# Editing a nanobody against centromere protein C-like

The target is a centromere protein C-like sequence from Bifurcata, possibly a single domain of the protein. The site spans several strands and nearby loops, mixing hydrophobic and charged side chains.

Target: MYSFSAFVTDCVSSSNSHLLFISDDTVSIYKHLNTPFFSAGKLILKPLKEKGFQYSHTDTLVYHISCGKLLLTLYDQCYRLTAGDYFFIPPGNVYNIRNLLNKECVVFFTQMKGSRSENS

Starting binder, a 116-residue nanobody: QVQLVESGGGLVQPRGSLRLSCAASGFSVSLVDMSWYRQAPGKEREMVSTIYADGGITNYSDSVKGRFTISRDNAKNTVYLHMNSLKPEDTAVYYCNADTLRSPPWGQGTQVTVSS

Modelled complex:
Amino acid sequence: MYSFSAFVTDCVSSSNSHLLFISDDTVSIYKHLNTPFFSAGKLILKPLKEKGFQYSHTDTLVYHISCGKLLLTLYDQCYRLTAGDYFFIPPGNVYNIRNLLNKECVVFFTQMKGSRSENS
Amino acid sequence: QVQLVESGGGLVQPRGSLRLSCAASGFSVSLVDMSWYRQAPGKEREMVSTIYADGGITNYSDSVKGRFTISRDNAKNTVYLHMNSLKPEDTAVYYCNADTLRSPPWGQGTQVTVSS
Repeated sequence: MYSFSAFVTDCVSSSNSHLLFISDDTVSIYKHLNTPFFSAGKLILKPLKEKGFQYSHTDTLVYHISCGKLLLTLYDQCYRLTAGDYFFIPPGNVYNIRNLLNKECVVFFTQMKGSRSENS
Repeated sequence: QVQLVESGGGLVQPRGSLRLSCAASGFSVSLVDMSWYRQAPGKEREMVSTIYADGGITNYSDSVKGRFTISRDNAKNTVYLHMNSLKPEDTAVYYCNADTLRSPPWGQGTQVTVSS
């Protein structure tokens, strides 16, 4: 069953609003969209800081660098990436991203939720 | 700062019940997908149950469907796992997780032991 009126307000989020905001000394994360199937938003790495090694479990994480430069570590491989670049983290992978500049690095994300989309 | 504290584990007989608690700080549990995971000795950590921010929709692994119930209490900012009809196979350390994309290291968890 498909109805545009049922989804209009839930399908749109302003960059100036958010469902969730988390911030610490290294990173600020804004989740703008969240459904049982995916989430999306932005991550801001503070100057010269890193997110720290993370494990993706069952989710696929797609990142797009909006501005800045970062170092992606995926297992033991390193990639230097800059604004405009995309990368993704397949399920079950350990990764880290580090801001290589003394200014904020802005990264957009989409999280495709594995195994967690089923209703009770 | 995001923090999660698991509690409520213990030793229980088969077919017994336990309620695990995950007290959260630094965010509202109503705005975040919250999950329980478990890890038995020598095995990989596995998802047990998730309660989604969207309308309180829940999901369960096949091994616990019909026996476990995940719920949340927004006033206490706490997520629960109500475990019924416990089996020896449910013996594990149970961990809670918040989908903030800023995953802390796994905590100590709470041990559940089911033995006769």

Every structure and binding outcome here is computed, not measured. Numbering runs sequentially along each chain and follows no antibody scheme. Each candidate edits the best binder so far, called the parent, and is compared with it.

## Candidate 1

Problem: Binder Asn59, in CDR2, only grazes target Arg116 and Ser117. Does N59L leave predicted affinity intact?

Solution: Yes, predicted affinity is about the same, and the parent stays. Leucine rests against target Arg116, apparently adding little.

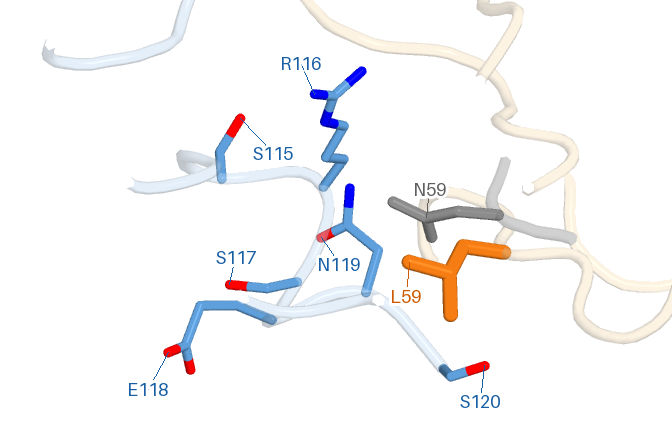
N59L near target Arg116 and Ser117, with the old side chain gray, the new one orange and target residues blue. Each close-up shows one of several predicted models, with close polar atoms joined by dashes; the discussion ignores those that don't recur across predictions.

## Candidate 2

Problem: Binder Asp33 (CDR1) hydrogen-bonds to target Asn34 and pairs with Lys113. Binder Thr58 (CDR2) brushes target Asn119, while binder Asp99 (CDR3) forms salt bridges with target Lys31 and Arg116. Is predicted binding lost with D33W/T58Q/D99E?

Solution: Yes, predicted binding declines sharply. The binder cannot be placed reliably. Disturbing both aspartates is a plausible cause, but the edits cannot be separated.

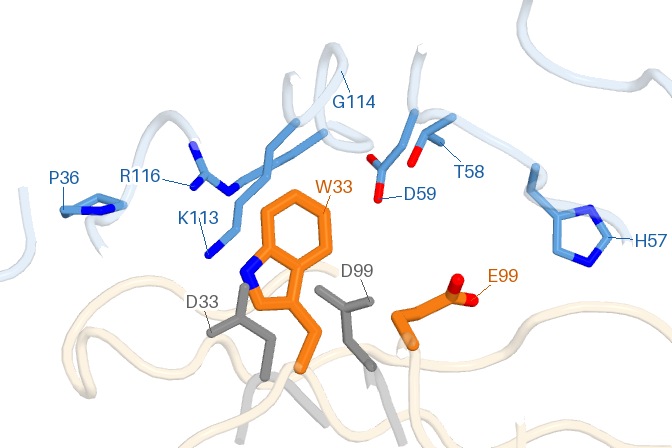
D99E and D33W with target Pro36, Asp59, Lys113 and Arg116.

## Candidate 3

Problem: Binder Asp54 (CDR2) skims target Pro36, and binder Asn97 (CDR3) has no consistent partner. Give a verdict on D54T/N97K: tighter, looser or the same predicted binding?

Solution: Tighter, as modelled, and this becomes the parent. Threonine lies against target Pro36 and hydrogen-bonds to the Asn34 backbone, while binder Asp33 loses its bond to that residue. Lysine reaches target His57, despite the like charge of nearby Arg116. Either edit could account for the gain.

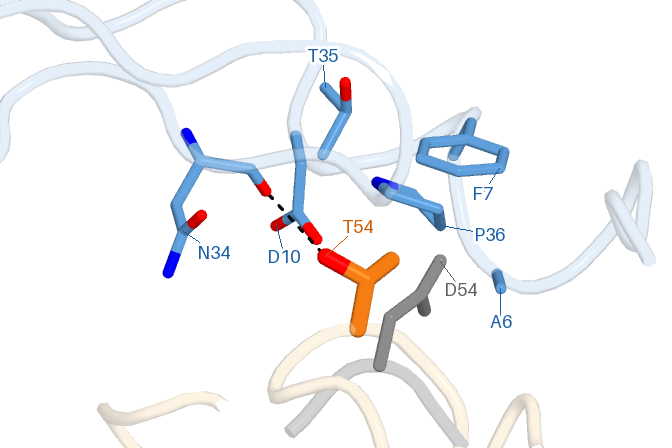
D54T beside target Asn34, Thr35 and Pro36.

## Candidate 4

Problem: Binder Pro105, in CDR3, makes no lasting target contact. Predict the direction in which P105E shifts affinity.

Solution: Upward; predicted affinity rises, and the edit is kept. Glutamate hydrogen-bonds to target Gln54 and His57, and binder Leu31 gains contact with target Leu19. A longer, polar side chain probably helps by accepting hydrogen bonds that proline's ring cannot.

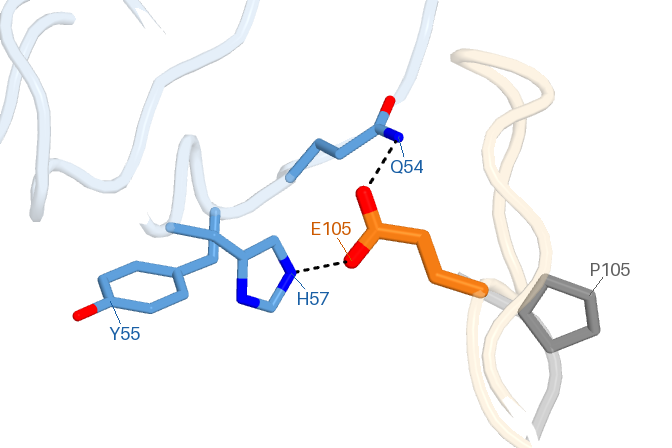
P105E with target Gln54, Tyr55 and His57.

## Candidate 5

Problem: Binder Leu31 (CDR1) sits against target Leu19 and Leu20. Binder Asp99 bridges target Lys31 and Arg116, and binder Glu105 bonds to target Gln54 and His57. Does L31D/D99E/E105P leave predicted affinity intact?

Solution: No, predicted affinity drops steeply. The pose moves, binder Asp31 hardly reaches the leucines, and the bonds from position 105 vanish. Binder Glu99 loses the salt bridges yet stays near the negative target Asp59. All three edits may contribute.

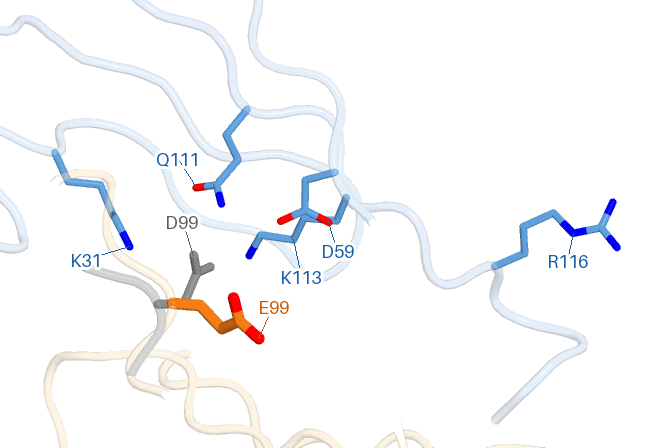
D99E among target Lys31, Asp59, Gln111 and Arg116.

## Candidate 6

Problem: Binder Arg102 (CDR3) lies across target Ile22, Val27 and Ile29, pairs with Asp24, and hydrogen-bonds to Thr26 and the Lys51 backbone. Binder Lys97 and Glu105 both touch target His57. Is predicted binding lost with K97N/R102S/E105P?

Solution: Yes, computed binding falls greatly. Serine seems too short to replace arginine's packing and polar bonds. Positions 97 and 105 also lose their contacts, so the blame may be shared.

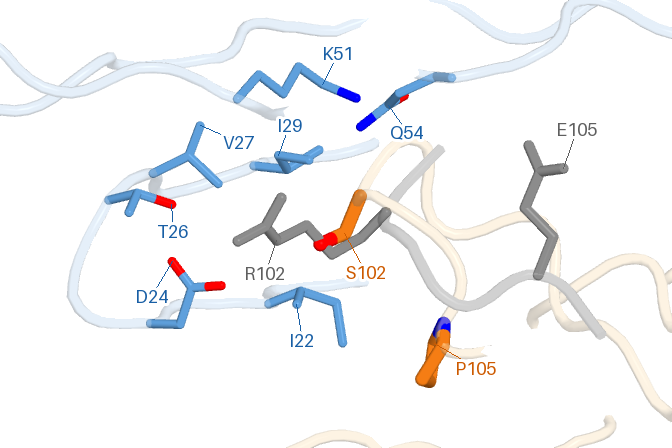
R102S and E105P with target Ile22, Asp24, Thr26 and Gln54.

## Candidate 7

Problem: Binder Asp33 now pairs with target Lys113 and Arg116. Binder Thr54 contacts target Tyr2 and Asn34, and binder Asn59 touches target Ser117. Is predicted binding tighter, looser or the same with D33E/T54E/N59W?

Solution: Much looser, by prediction. Tryptophan settles against target Arg116 and Ser117, but binder Glu33 keeps only the arginine bridge and binder Glu54 scarcely meets the target. These losses probably outweigh the added packing.

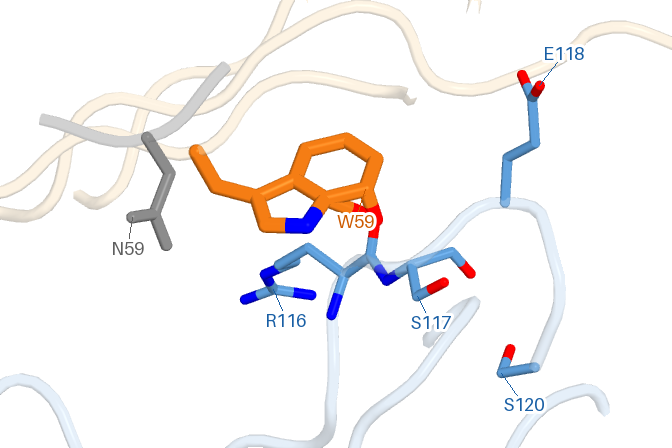
N59W beside target Arg116, Ser117 and Glu118.

## Candidate 8

Problem: Binder Asp33 has salt bridges to target Lys113 and Arg116. Predict which way D33T shifts affinity.

Solution: Downward; predicted affinity drops a long way. No dependable pose emerges. Threonine is neutral, which suggests that negative charge matters beside these basic residues.

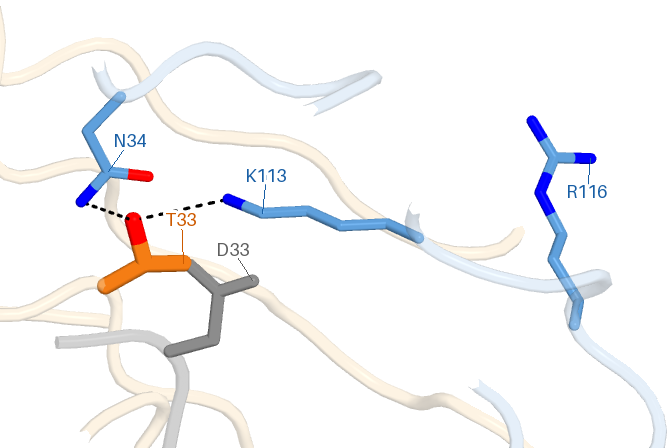
D33T with target Asn34, Lys113 and Arg116.

## Candidate 9

Problem: Binder Ser28, in CDR1, has no regular contact with the target. Does S28Q leave predicted affinity intact?

Solution: Yes, expected affinity is roughly unchanged, and the parent stays. Glutamine finds no partner either, presumably because this position lies outside the interface.

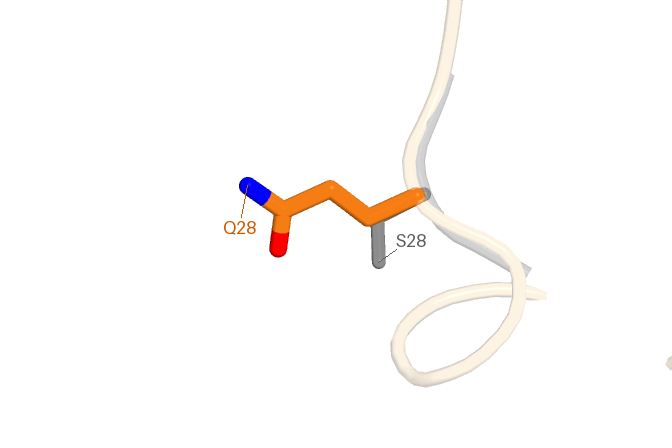
S28Q, with no target residue close enough to draw.

## Candidate 10

Problem: Binder Val32, in CDR1, leans on target Leu20. Is predicted binding lost with V32D?

Solution: No, predicted binding improves, and the edit carries forward. Aspartate trades the hydrophobic contact for a salt bridge to target Lys31. Matching that positive charge appears to be worth more than valine's packing.

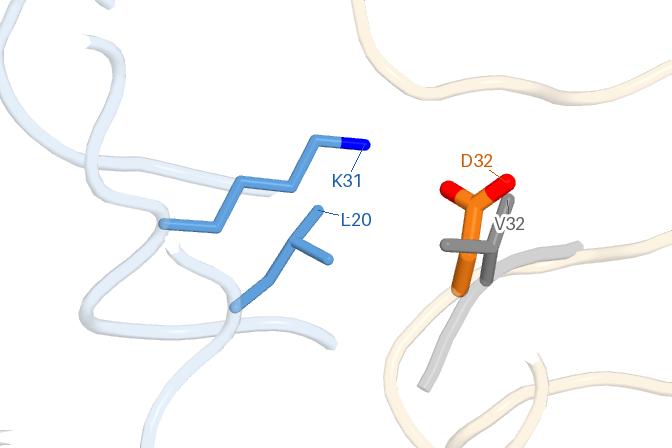
V32D with target Leu20 and Lys31.

## Candidate 11

Problem: Binder Phe27, in CDR1, covers target Leu20 and Ile22. Give a verdict on F27I: tighter, looser or the same predicted binding?

Solution: Looser, as computed. Isoleucine reaches only target Ile22, and binder Val2, Leu31 and Leu101 also lose packing. The broad aromatic ring probably spans this hydrophobic patch better than a smaller, branched side chain.

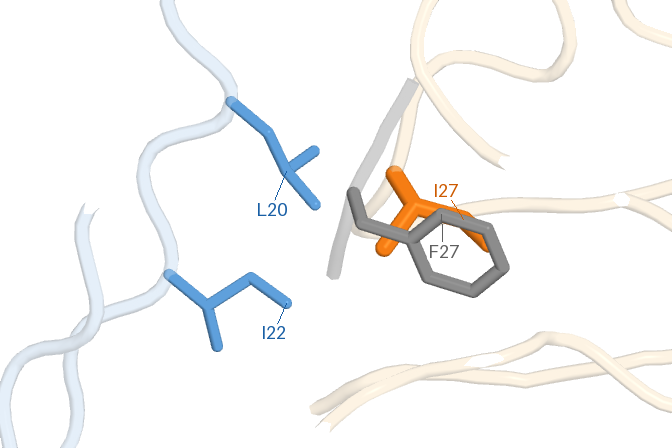
F27I beside target Leu20 and Ile22.

## Candidate 12

Problem: Binder Leu31 contacts target Leu19 and Leu20, binder Thr54 meets target Asn34 and Pro36, and binder Asn59 hydrogen-bonds to target Ser117. Predict the direction in which L31G/T54H/N59L shifts affinity.

Solution: Upward; modelled affinity rises, giving a new parent. Histidine nestles against target Asp10, Thr35 and Pro36, and leucine against target Arg116. Glycine makes little contact, and binder Asp99 loses its salt bridge to target Lys31. Histidine's wider packing is a plausible source of the gain, though no candidate isolates it.

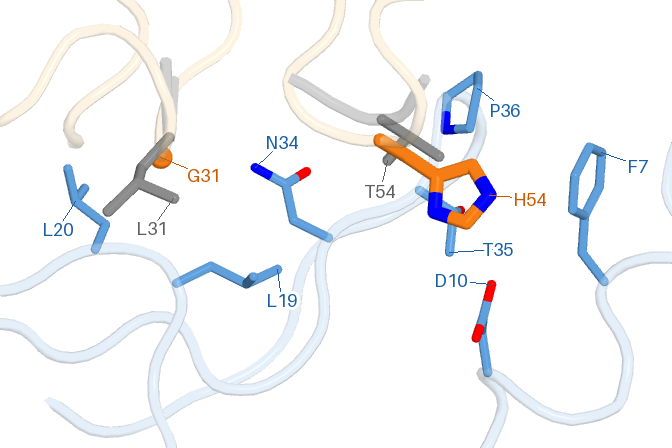
T54H and L31G with target Asp10, Leu19, Leu20, Thr35 and Pro36.

## Candidate 13

Problem: Binder His54 touches target Asp10, Thr35 and Pro36. In CDR3, binder Thr100 rests on target Leu20 and Ile22, and binder Arg102 pairs with target Asp24. Does H54I/T100D/R102F leave predicted affinity intact?

Solution: No, predicted affinity falls heavily. In a shifted pose, isoleucine makes little contact, and aspartate bonds to the target backbone from His57 to Asp59, close to a like charge. Phenylalanine finds packing but lacks arginine's polar bonds, and binder Asp32 loses its salt bridge. Poorer charge matching may explain the result.

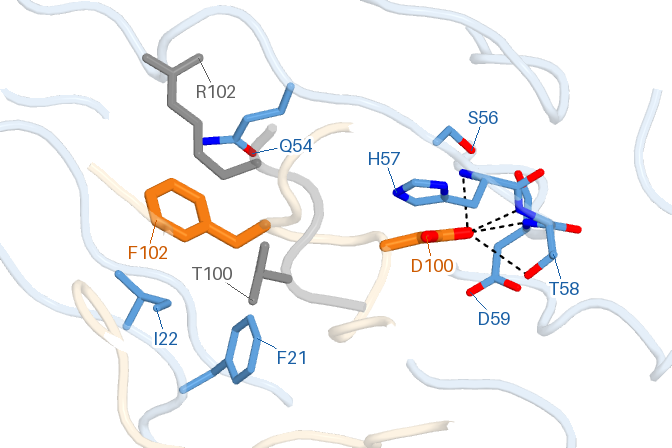
T100D and R102F with target Phe21, Ile22, His57 and Asp59, the old binder laid onto the new pose.

## Candidate 14

Problem: Binder Asp99 pairs with target Arg116, hydrogen-bonds to Gln111 and uses its backbone to bond to Lys31, but sits near the negative target Asp59. Is predicted binding lost with D99T?

Solution: Yes, predicted binding declines severely. Threonine makes only a backbone hydrogen bond to target Gln111, and nearby packing rearranges. Losing the salt bridge probably costs more than relieving the repulsion saves.

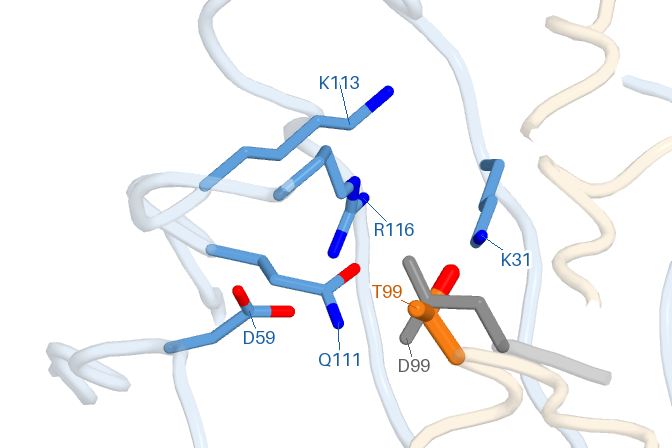
D99T among target Lys31, Asp59, Gln111 and Arg116.

## Candidate 15

Problem: Binder Asp99 still links target Lys31, Gln111 and Arg116 in the parent. Is predicted binding tighter, looser or the same with D99Q?

Solution: Far looser, in the prediction, with no trustworthy pose to inspect. Glutamine can hydrogen-bond but is longer and uncharged, so polarity alone seems insufficient.

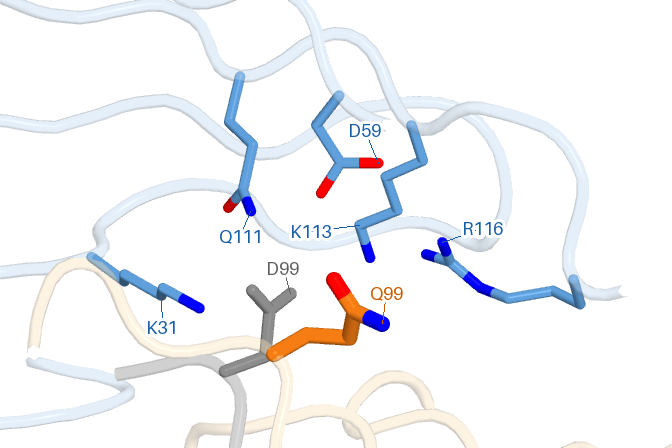
D99Q with target Lys31, Gln111 and Arg116.

## Candidate 16

Problem: D99L puts a hydrophobic side chain where binder Asp99 engages target Gln111 and Arg116. Predict which way affinity moves.

Solution: Downward; expected affinity plunges, and the binder's placement is again uncertain. Leucine branches like aspartate, but its side chain forms no salt bridges or hydrogen bonds, so similar shape is apparently not enough.

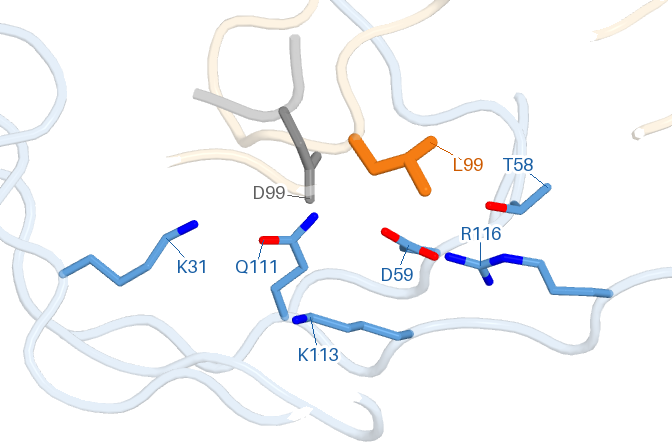
D99L with target Asp59, Gln111, Lys113 and Arg116.

## Candidate 17

Problem: In this parent, binder Asp33 pairs with target Lys113. Does D33W alone leave predicted affinity intact?

Solution: No, computed affinity drops sharply. Tryptophan contacts target Phe7, Asn34, Thr35 and Pro36, but the binder shifts and its framework Met47 leaves target Arg116 and Ser117. As with threonine, the missing charge is a likely cause.

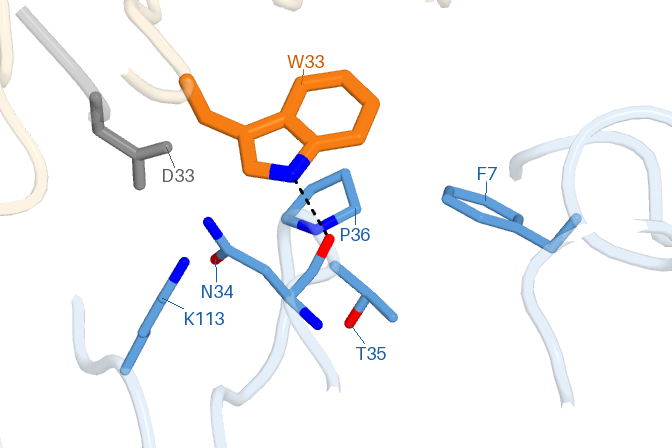
D33W near target Phe7, Asn34, Pro36 and Lys113.

## Candidate 18

Problem: Binder Gly31 lightly brushes target Leu19, Leu20 and Asn34, and binder Lys97 lies against target His57. Is predicted binding lost with G31S/K97L?

Solution: Yes, modelled binding weakens greatly. Serine meets target Phe21, and leucine keeps the contact with target His57. However, binder Phe27 leaves target Leu20, and binder Asp99 loses its backbone bond to target Lys31. Either edit might unsettle these neighbors.

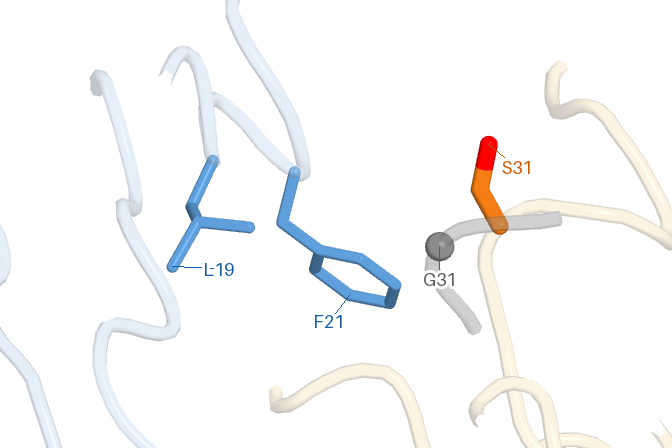
G31S beside target Leu19 and Phe21.

## Candidate 19

Problem: Binder Gly31 has only glancing contact with target Leu19, Leu20 and Asn34. Give a verdict on G31I: tighter, looser or the same predicted binding?

Solution: Looser, as modelled. Isoleucine packs against target Leu19 and Phe21 and its backbone bonds to Asn34, while binder Met47 leaves target Ser117. These contacts do not readily explain the decline.

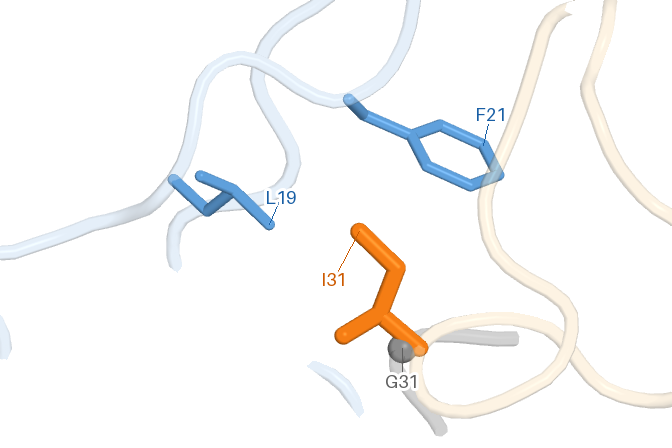
G31I beside target Leu19 and Phe21.

## The final design and what the target wants

Candidate 12 is the best overall. It carries L31G/V32D/D54H/N59L/N97K/P105E and is predicted to bind far better than the start, with a confidently modelled interface.

Final binder: QVQLVESGGGLVQPRGSLRLSCAASGFSVSGDDMSWYRQAPGKEREMVSTIYAHGGITLYSDSVKGRFTISRDNAKNTVYLHMNSLKPEDTAVYYCKADTLRSPEWGQGTQVTVSS

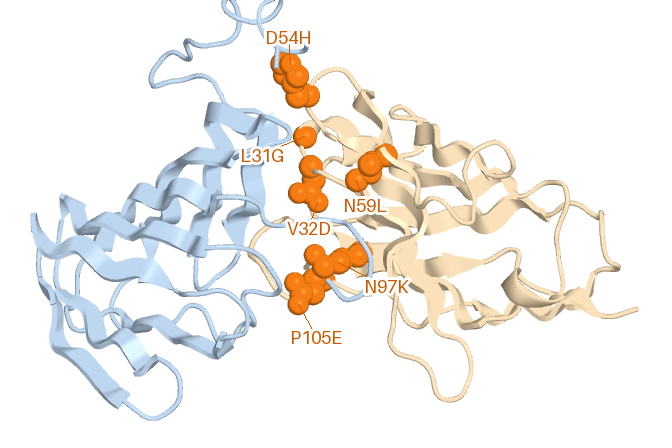
The final complex, with the target pale blue, the binder pale orange and side chains that differ from the start as orange spheres.

The predictions favor aspartates at binder positions 32, 33 and 99, facing target Lys31, Lys113 and Arg116 respectively. They also favor an aromatic ring at 27 over target Leu20 and Ile22, and glutamate at 105 to hydrogen-bond with target His57. Binder Thr100 and Leu101 supply packing, while binder Arg102 combines packing with a salt bridge to target Asp24. Binder His54, Lys97 and Arg102 look useful, though each is tested only alongside other edits. Positions 28 and 59 tolerate the single edits tried.

The predictions argue most strongly against neutral side chains at 33 and 99, and glutamate at either position also fares poorly, though only in combinations. Isoleucine does worse than phenylalanine at 27 and worse than glycine at 31. Added packing is no sure gain on this surface, especially when it displaces a charge pair.